# Substitutions in a minibinder against a VapC family toxin

The target is a VapC family toxin of a type II toxin-antitoxin system from Verrucomicrobiota, possibly one domain of the full protein: MKSVAVRAWLLDTHALLWALYADRRLSPAAKRHIDGELPVYYATVSFWEIALKRGGKGFDFEIEDDWDIVIPRALEEAGIIRLDLEARDCRRMEDLPLHHRDPFDRMLAAQALRRRFGIVSRDTCFDGYGVVRGW

The starting design is an 81-residue minibinder: DETEIKFLTMTSNLLAGKLAKLERQQARYDAAAAEGTVPAKPSPNPLAPFTEARYRASLVEYDKTLKRYVEVRAELEALLQ

Backbone model:
Amino acid sequence: MKSVAVRAWLLDTHALLWALYADRRLSPAAKRHIDGELPVYYATVSFWEIALKRGGKGFDFEIEDDWDIVIPRALEEAGIIRLDLEARDCRRMEDLPLHHRDPFDRMLAAQALRRRFGIVSRDTCFDGYGVVRGW
Amino acid sequence: DETEIKFLTMTSNLLAGKLAKLERQQARYDAAAAEGTVPAKPSPNPLAPFTEARYRASLVEYDKTLKRYVEVRAELEALLQ
Repeated sequence: MKSVAVRAWLLDTHALLWALYADRRLSPAAKRHIDGELPVYYATVSFWEIALKRGGKGFDFEIEDDWDIVIPRALEEAGIIRLDLEARDCRRMEDLPLHHRDPFDRMLAAQALRRRFGIVSRDTCFDGYGVVRGW
Repeated sequence: DETEIKFLTMTSNLLAGKLAKLERQQARYDAAAAEGTVPAKPSPNPLAPFTEARYRASLVEYDKTLKRYVEVRAELEALLQ
């Protein structure tokens, strides 16, 4: 099967955390993408999601109080590339289907589509945005 | 302390993956060199073999990454004892 060639992988927030914590919920295929030859990115929007959901038990495991220092340092040392939110990412989000539920997923999808990145995510909602999903 | 252990563990996991990625890229260059097909110019395709200049830069990057990985493992081991 011929699929759209992706230029890199963008981690969703759960995949990011599961990779950092070596959590078994990270699928073997997702791990192969992260450890593979394509560049791997993370979005700073994931920091927003962590902040909102950490206090409300949205992640089903403990994230340290100093995560805002520890996590970016570990990612930088490993060469996982930081993707900041740009106004053009927000503009691209307007083109996505309007019935979406999770604003973080919508933003990640917009960032990936604009750059021809695939998304590493267990969440099948990404399939509906036309972004390549690796899981 | 527990925070530093978590930082070093996360970093160790990711650095191991980075080393493996660099090894694959260098192996791709070696295969191209053996065939006489090393590209003269960089390719936008991330799976294309490195140019010779990029390959040499990757050796420096590998050495730096490996040294950091060894340091991280040593610090982690010291904290876990």

The target site includes nonpolar residues such as A19, L20, I34, V70, A74, A78 and I80, the aromatic Y21, and the acidic D35, E37, E62 and E77. All structures and binding effects here are computed, and none has been measured.

Each round makes substitutions in the parent sequence, the best binder design so far, and is compared with it. The first parent is the starting design, which the model cannot place reliably on the target.

## Round 1

The substitutions are M to L at position 10 and N to D at position 13, both in the binder's first helix, where neither has an assignable contact. The pair is predicted to diminish binding and is dropped. The placement stays uncertain, so contacts cannot explain the loss.

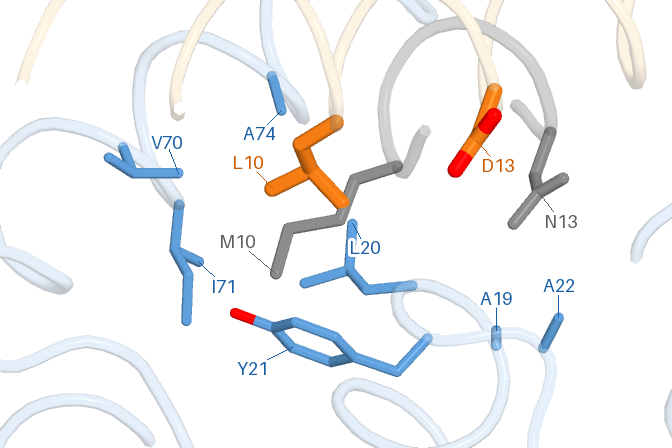
M to L at 10 and N to D at 13 near target A19, L20, Y21 and A22, with old side chains gray, new ones orange and target residues blue. Dashes in these pictures mark polar contacts in a single prediction; only those that persist from model to model count as bonds in the text.

## Round 2

L to Q at position 14, in the first helix, comes with R to E at position 68, in the second. Neither old residue has a known partner. By the model, the variant is less likely to bind. It gives up a hydrophobic side chain and reverses a charge, but with no dependable pose, neither can be blamed.

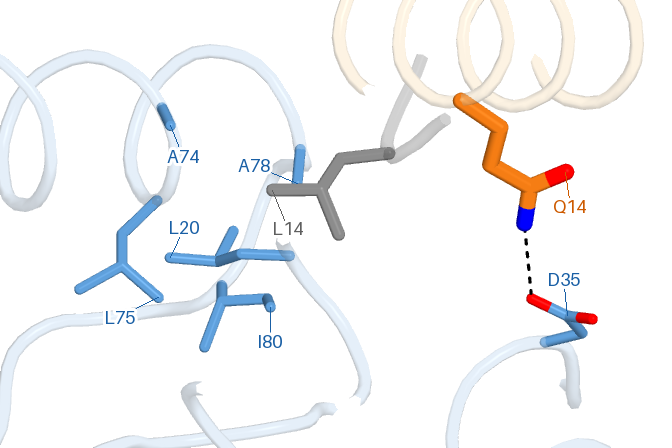
L to Q at 14, with target L20, A74, A78 and I80.

## Round 3

The substitution is R to H at position 24, a first-helix site with no established contact. Predicted binding is essentially unchanged, and the parent stays. The shorter, mostly neutral histidine finds no lasting partner on the target.

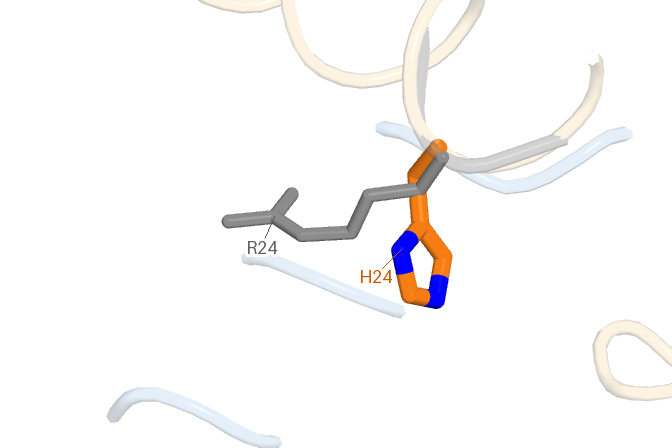
R to H at 24, with the old binder laid onto the new pose and no target residue near enough to draw.

## Round 4

L to N at position 15 puts a polar amide in place of a first-helix leucine whose contacts are unknown. The model finds binding about as likely as before, so the leucine is retained. The binder still has no settled position.

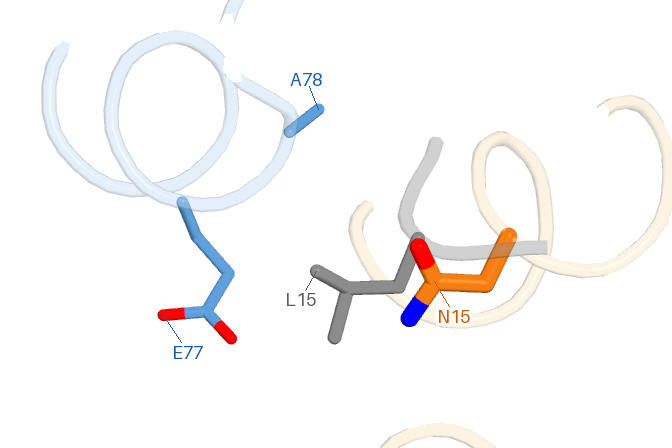
L to N at 15, with target E77 and A78.

## Round 5

F to D at position 7 exchanges a first-helix aromatic ring, with no defined partner, for a small acid. This is predicted to diminish binding. The pose remains unresolved, though losing a large nonpolar surface is a plausible cause.

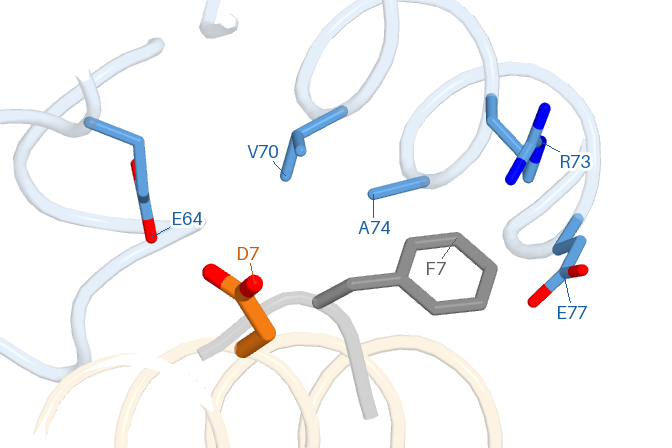
F to D at 7, with target V70, R73, A74 and E77.

## Round 6

L to R at position 14 changes this leucine alone, its contacts still undefined. The design is less likely to bind, by the model. No reliable interface emerges, but a charged side chain may be a poor replacement for a hydrophobic one here.

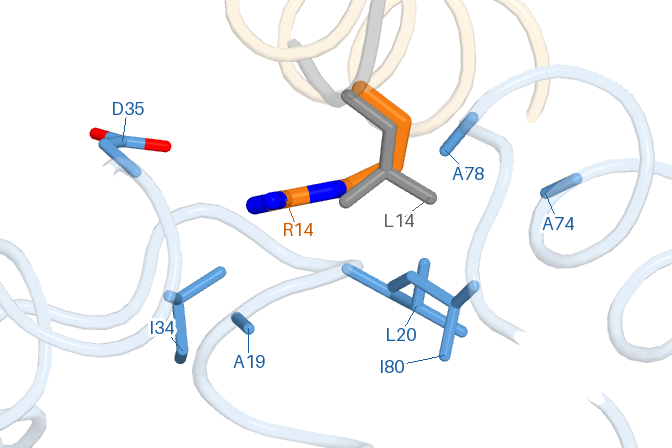
L to R at 14, with target L20, I34, A78 and I80.

## Round 7

L to I at position 14 is paired with R to Y at position 68, both still without known partners. Predicted binding drops, and the placement is again uncertain. Isoleucine keeps the hydrophobic character but favors helices less, so either it or the loss of arginine could be responsible.

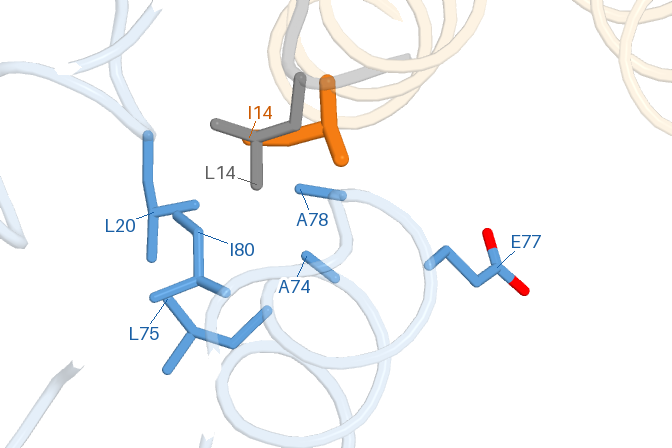
L to I at 14, with target L20, A74, A78 and I80.

## Round 8

R to I at position 68 changes only the second-helix arginine, which has no assigned contact. The model rates the variant less likely to bind, and the starting design remains the parent. There is no trustworthy pose to inspect, but the result suggests that the arginine's charge or reach is useful.

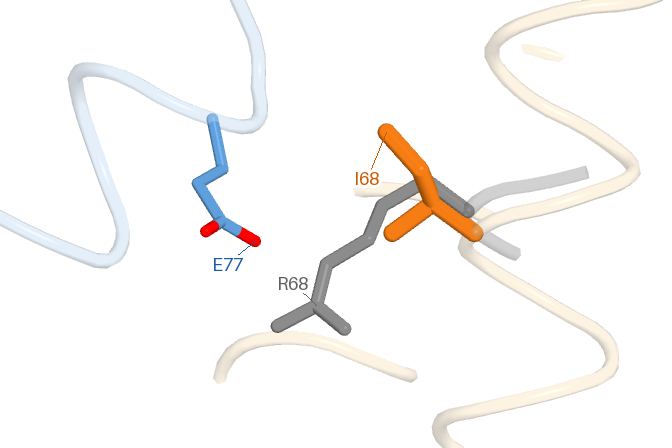
R to I at 68, with target E77.

## Round 9

E to R at position 4 and N to W at position 13 both fall in the first helix, at sites with no established contacts. Together they are predicted to boost binding greatly, and this variant becomes the parent sequence.

The binder now has a defined pose. Its W13 packs against target L26, K31, I34 and D35 and forms a hydrogen bond with D35, while its R4 only grazes target E64. Tryptophan offers a broad nonpolar face and a ring NH, a good match for this mixed surface. The contacts point to W13 as the likelier contributor, though neither substitution is tested alone.

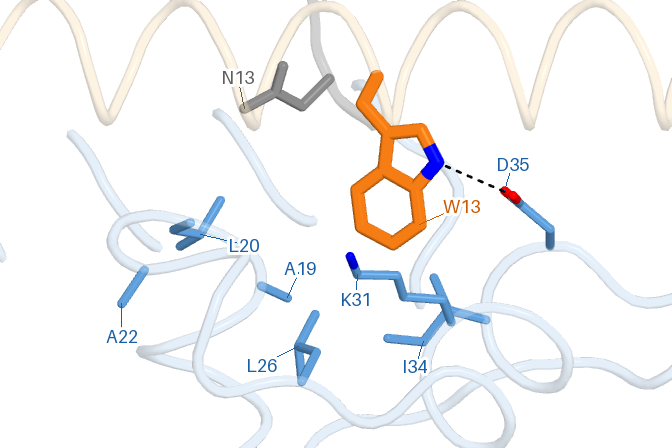
N to W at 13, with target L26, K31, I34 and D35.

## Round 10

The substitutions are P to R at position 46 and R to H at position 68. In the parent, the loop proline rests against target P39, and the arginine forms a salt bridge with target E77. The variant is far less likely to bind, by the model, and is set aside.

The defined pose is lost. Histidine probably cannot maintain the salt bridge, and removing proline may loosen the loop, but the two effects cannot be separated.

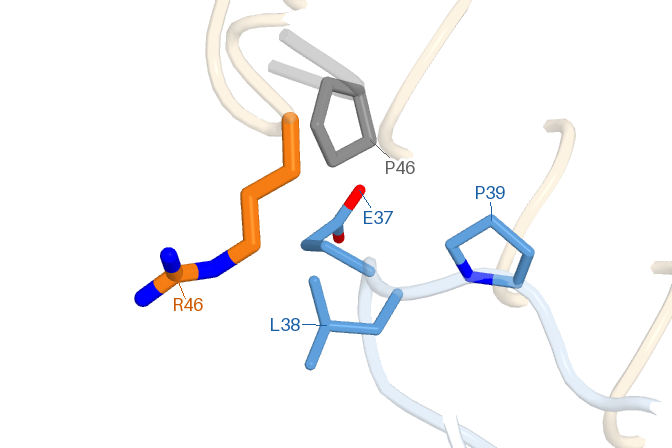
P to R at 46, with target E37, L38 and P39.

## Round 11

M to W at position 10 comes with G to N at position 17, both in the first helix. The methionine lies against target A19, L20, Y21 and D23, and the glycine just brushes target D35. A large fall in binding is predicted, and the model can no longer place the binder. Both substitutions add bulk close to the target, so crowding is a reasonable guess.

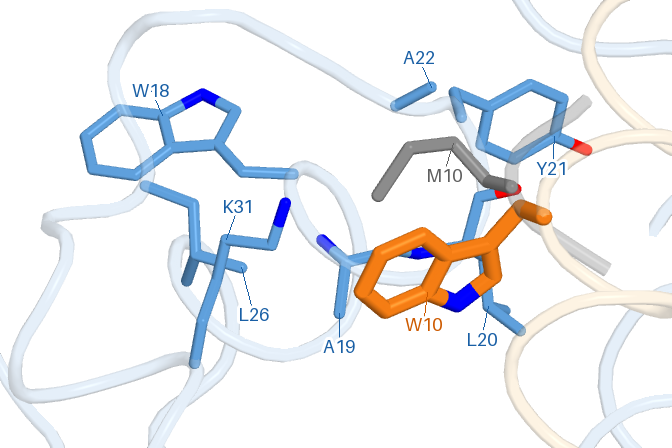
M to W at 10, with target A19, L20, Y21 and A22.

## Round 12

This round makes F to G at position 7 and K to Y at position 21. The phenylalanine packs against target L20, Y21, V70 and A74, while the lysine hydrogen bonds to the backbone of target E37 and L38. The pair is predicted to diminish binding sharply, and no reliable pose survives.

Glycine leaves nothing to cover the hydrophobic patch, consistent with round 5, where removing the ring alone also hurts. The loss of the lysine may contribute too.

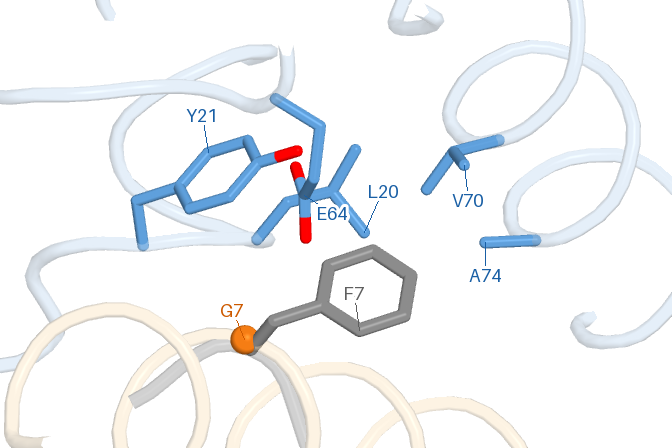
F to G at 7, with the variant laid onto the parent's pose beside target L20, Y21, V70 and A74.

## Round 13

K to E at position 18, in the first helix, accompanies R to A at position 68. The lysine donates a hydrogen bond to the backbone of target E77 and lies against A78 and G79, while the arginine pairs with the E77 side chain. By the model, binding becomes much less likely, so the parent is kept.

The pose dissolves here too. A likely reason is that two positive groups are removed from around target E77 and an acid is added.

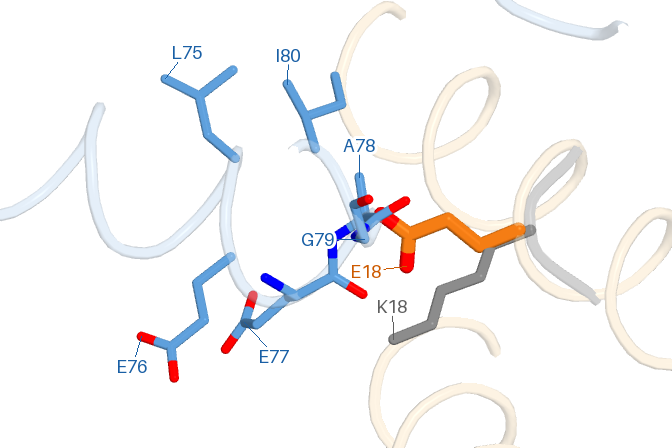
K to E at 18, with the variant laid onto the parent's pose beside target E77, A78 and G79.

## Round 14

The substitutions are K to R at position 21 and F to L at position 50. The lysine bonds to the backbone of target E37 and L38, and the phenylalanine, in a binder loop, has no persistent target contact. This variant is more likely to bind, by the model, and both changes pass into the parent sequence.

Binder R21 forms a salt bridge with target D35, and L50 also makes no lasting contact. Binder P46 now packs against target E37 and L38, while W13 loses its contacts with target D35. The new charge pair may explain the gain, although an indirect effect of L50 on the loop is possible.

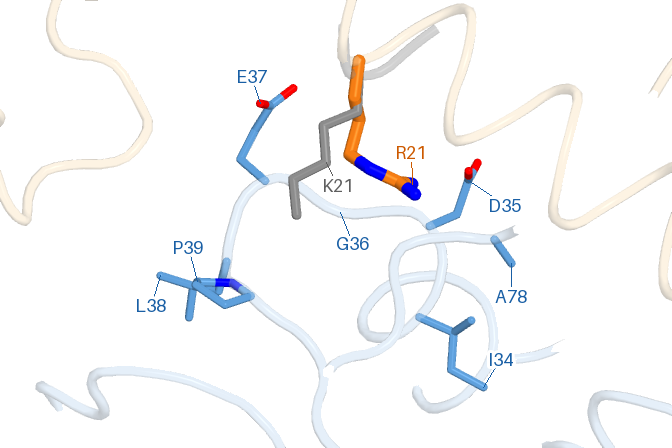
K to R at 21, with target I34, D35, E37 and L38.

## Round 15

M to G at position 10 removes a side chain that packs against target A19, L20 and Y21. The substitution is predicted to boost binding and is carried forward.

Binder G10 only skims target A19, L20 and A22, but its neighbors gain contacts. Binder T9 meets target A22, and W13 reaches target A19 and recovers its hydrogen bond to D35. In exchange, binder T3 leaves target Y21 and binder F7 leaves target L20. Although glycine usually destabilizes helices, its small size probably lets this one settle closer. That fits the losses with leucine and tryptophan here, though both came with other changes.

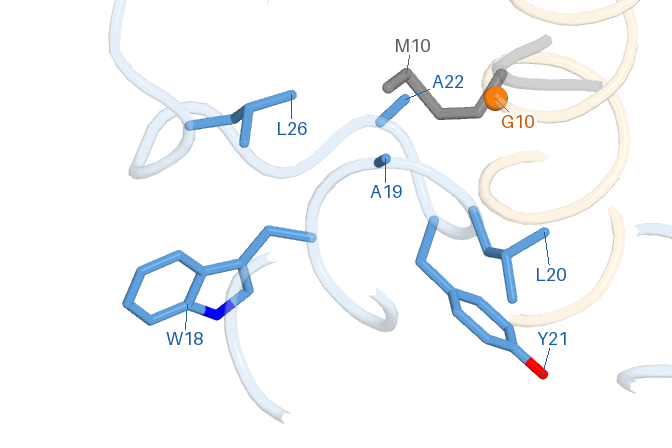
M to G at 10, with target A19, L20, Y21 and A22.

## Round 16

T to V at position 3 is combined with L to G at position 47. The first-helix threonine hydrogen bonds to target E62 and packs against E62 and I63, and the loop leucine touches target E37. Predicted binding holds about level, and the parent stands.

Binder V3 lacks the hydrogen bond but packs against target E62, I63 and E64, while G47 has no stable contact. The lost interactions may be minor, or the extra packing may offset them.

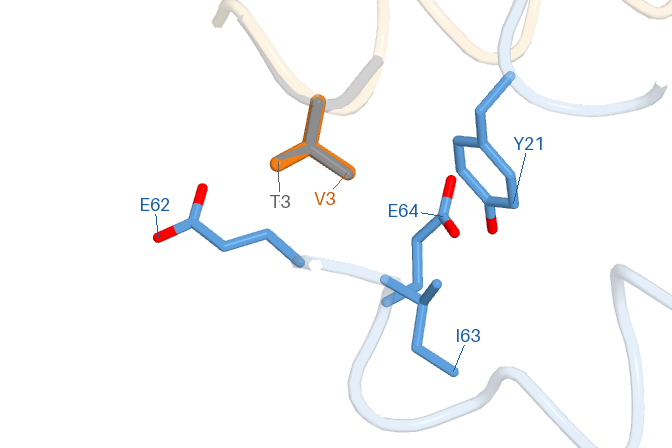
T to V at 3, with target E62, I63 and E64.

## Round 17

The substitutions are F to Y at position 7 and L to V at position 15. The phenylalanine sits against target Y21, V70 and A74, and the leucine against target E77. The model makes this variant less likely to bind, and it is not kept.

Binder Y7 preserves the packing and adds a hydrogen bond to the backbone of target V70, whereas V15 only grazes target E77 and A78. Binder T3 also regains target Y21, and binder R21 bonds to the backbone of target A78. These additions do not explain the decline. Valine's shorter reach and weaker helix preference, or the cost of burying a hydroxyl, might outweigh them.

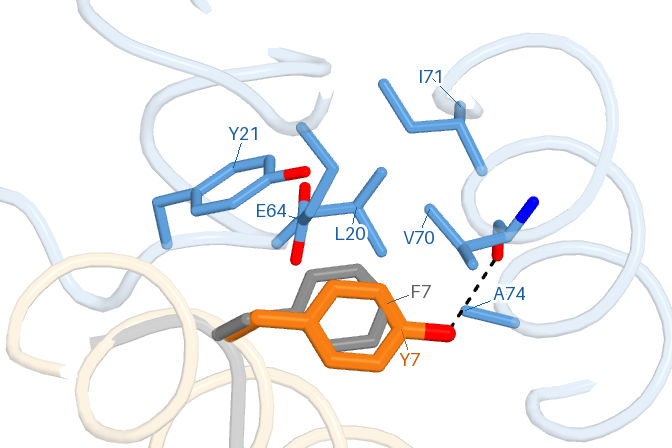
F to Y at 7, with target Y21, V70 and A74.

## The resulting design

The best design overall comes from round 15: DETRIKFLTGTSWLLAGKLARLERQQARYDAAAAEGTVPAKPSPNPLAPLTEARYRASLVEYDKTLKRYVEVRAELEALLQ

It carries E to R at position 4, M to G at position 10, N to W at position 13, K to R at position 21 and F to L at position 50. By the model, it is far more likely to bind than the starting design, and its interface is predicted with confidence.

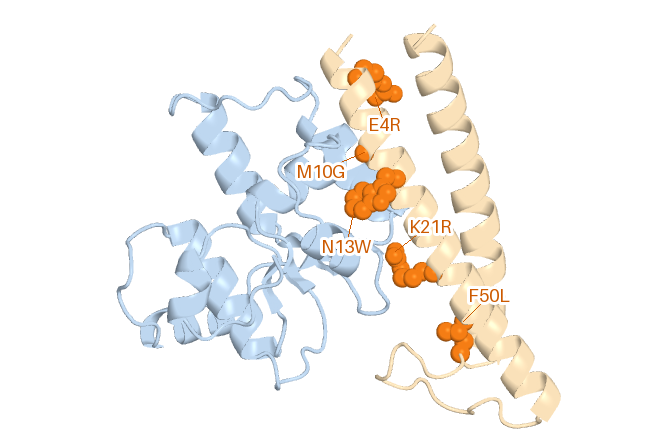
The whole final complex, with the target pale blue, the binder pale orange and side chains that differ from the start shown as orange spheres.

## What this target wants from a binder

The predictions favor a helix that lays large hydrophobic side chains along the site. Binder F7 covers target Y21, V70 and A74, and binder L14 meets target A19, L20, A78 and I80. Binder W13 spans target A19, L26, K31 and I34 and hydrogen bonds to D35. Among these large residues, position 10 does best as glycine.

Around this core, the predictions favor long, positive side chains. Binder R68 forms a salt bridge with target E77 despite lying near target R73, and every variant replacing it fares worse. Binder K18 bonds to the backbone of target E77, and binder R21, in the final pose, to that of target I34. Binder R24 and R28 pair with target E37, although position 24 is varied only before a pose emerges, with little effect.

The changes to avoid, by the model, are removing the ring at position 7, putting a charge at 14 and giving up the arginine at 68. Added bulk at 10 or 17 and an acid at 18 also look unfavorable, though that evidence comes from paired substitutions.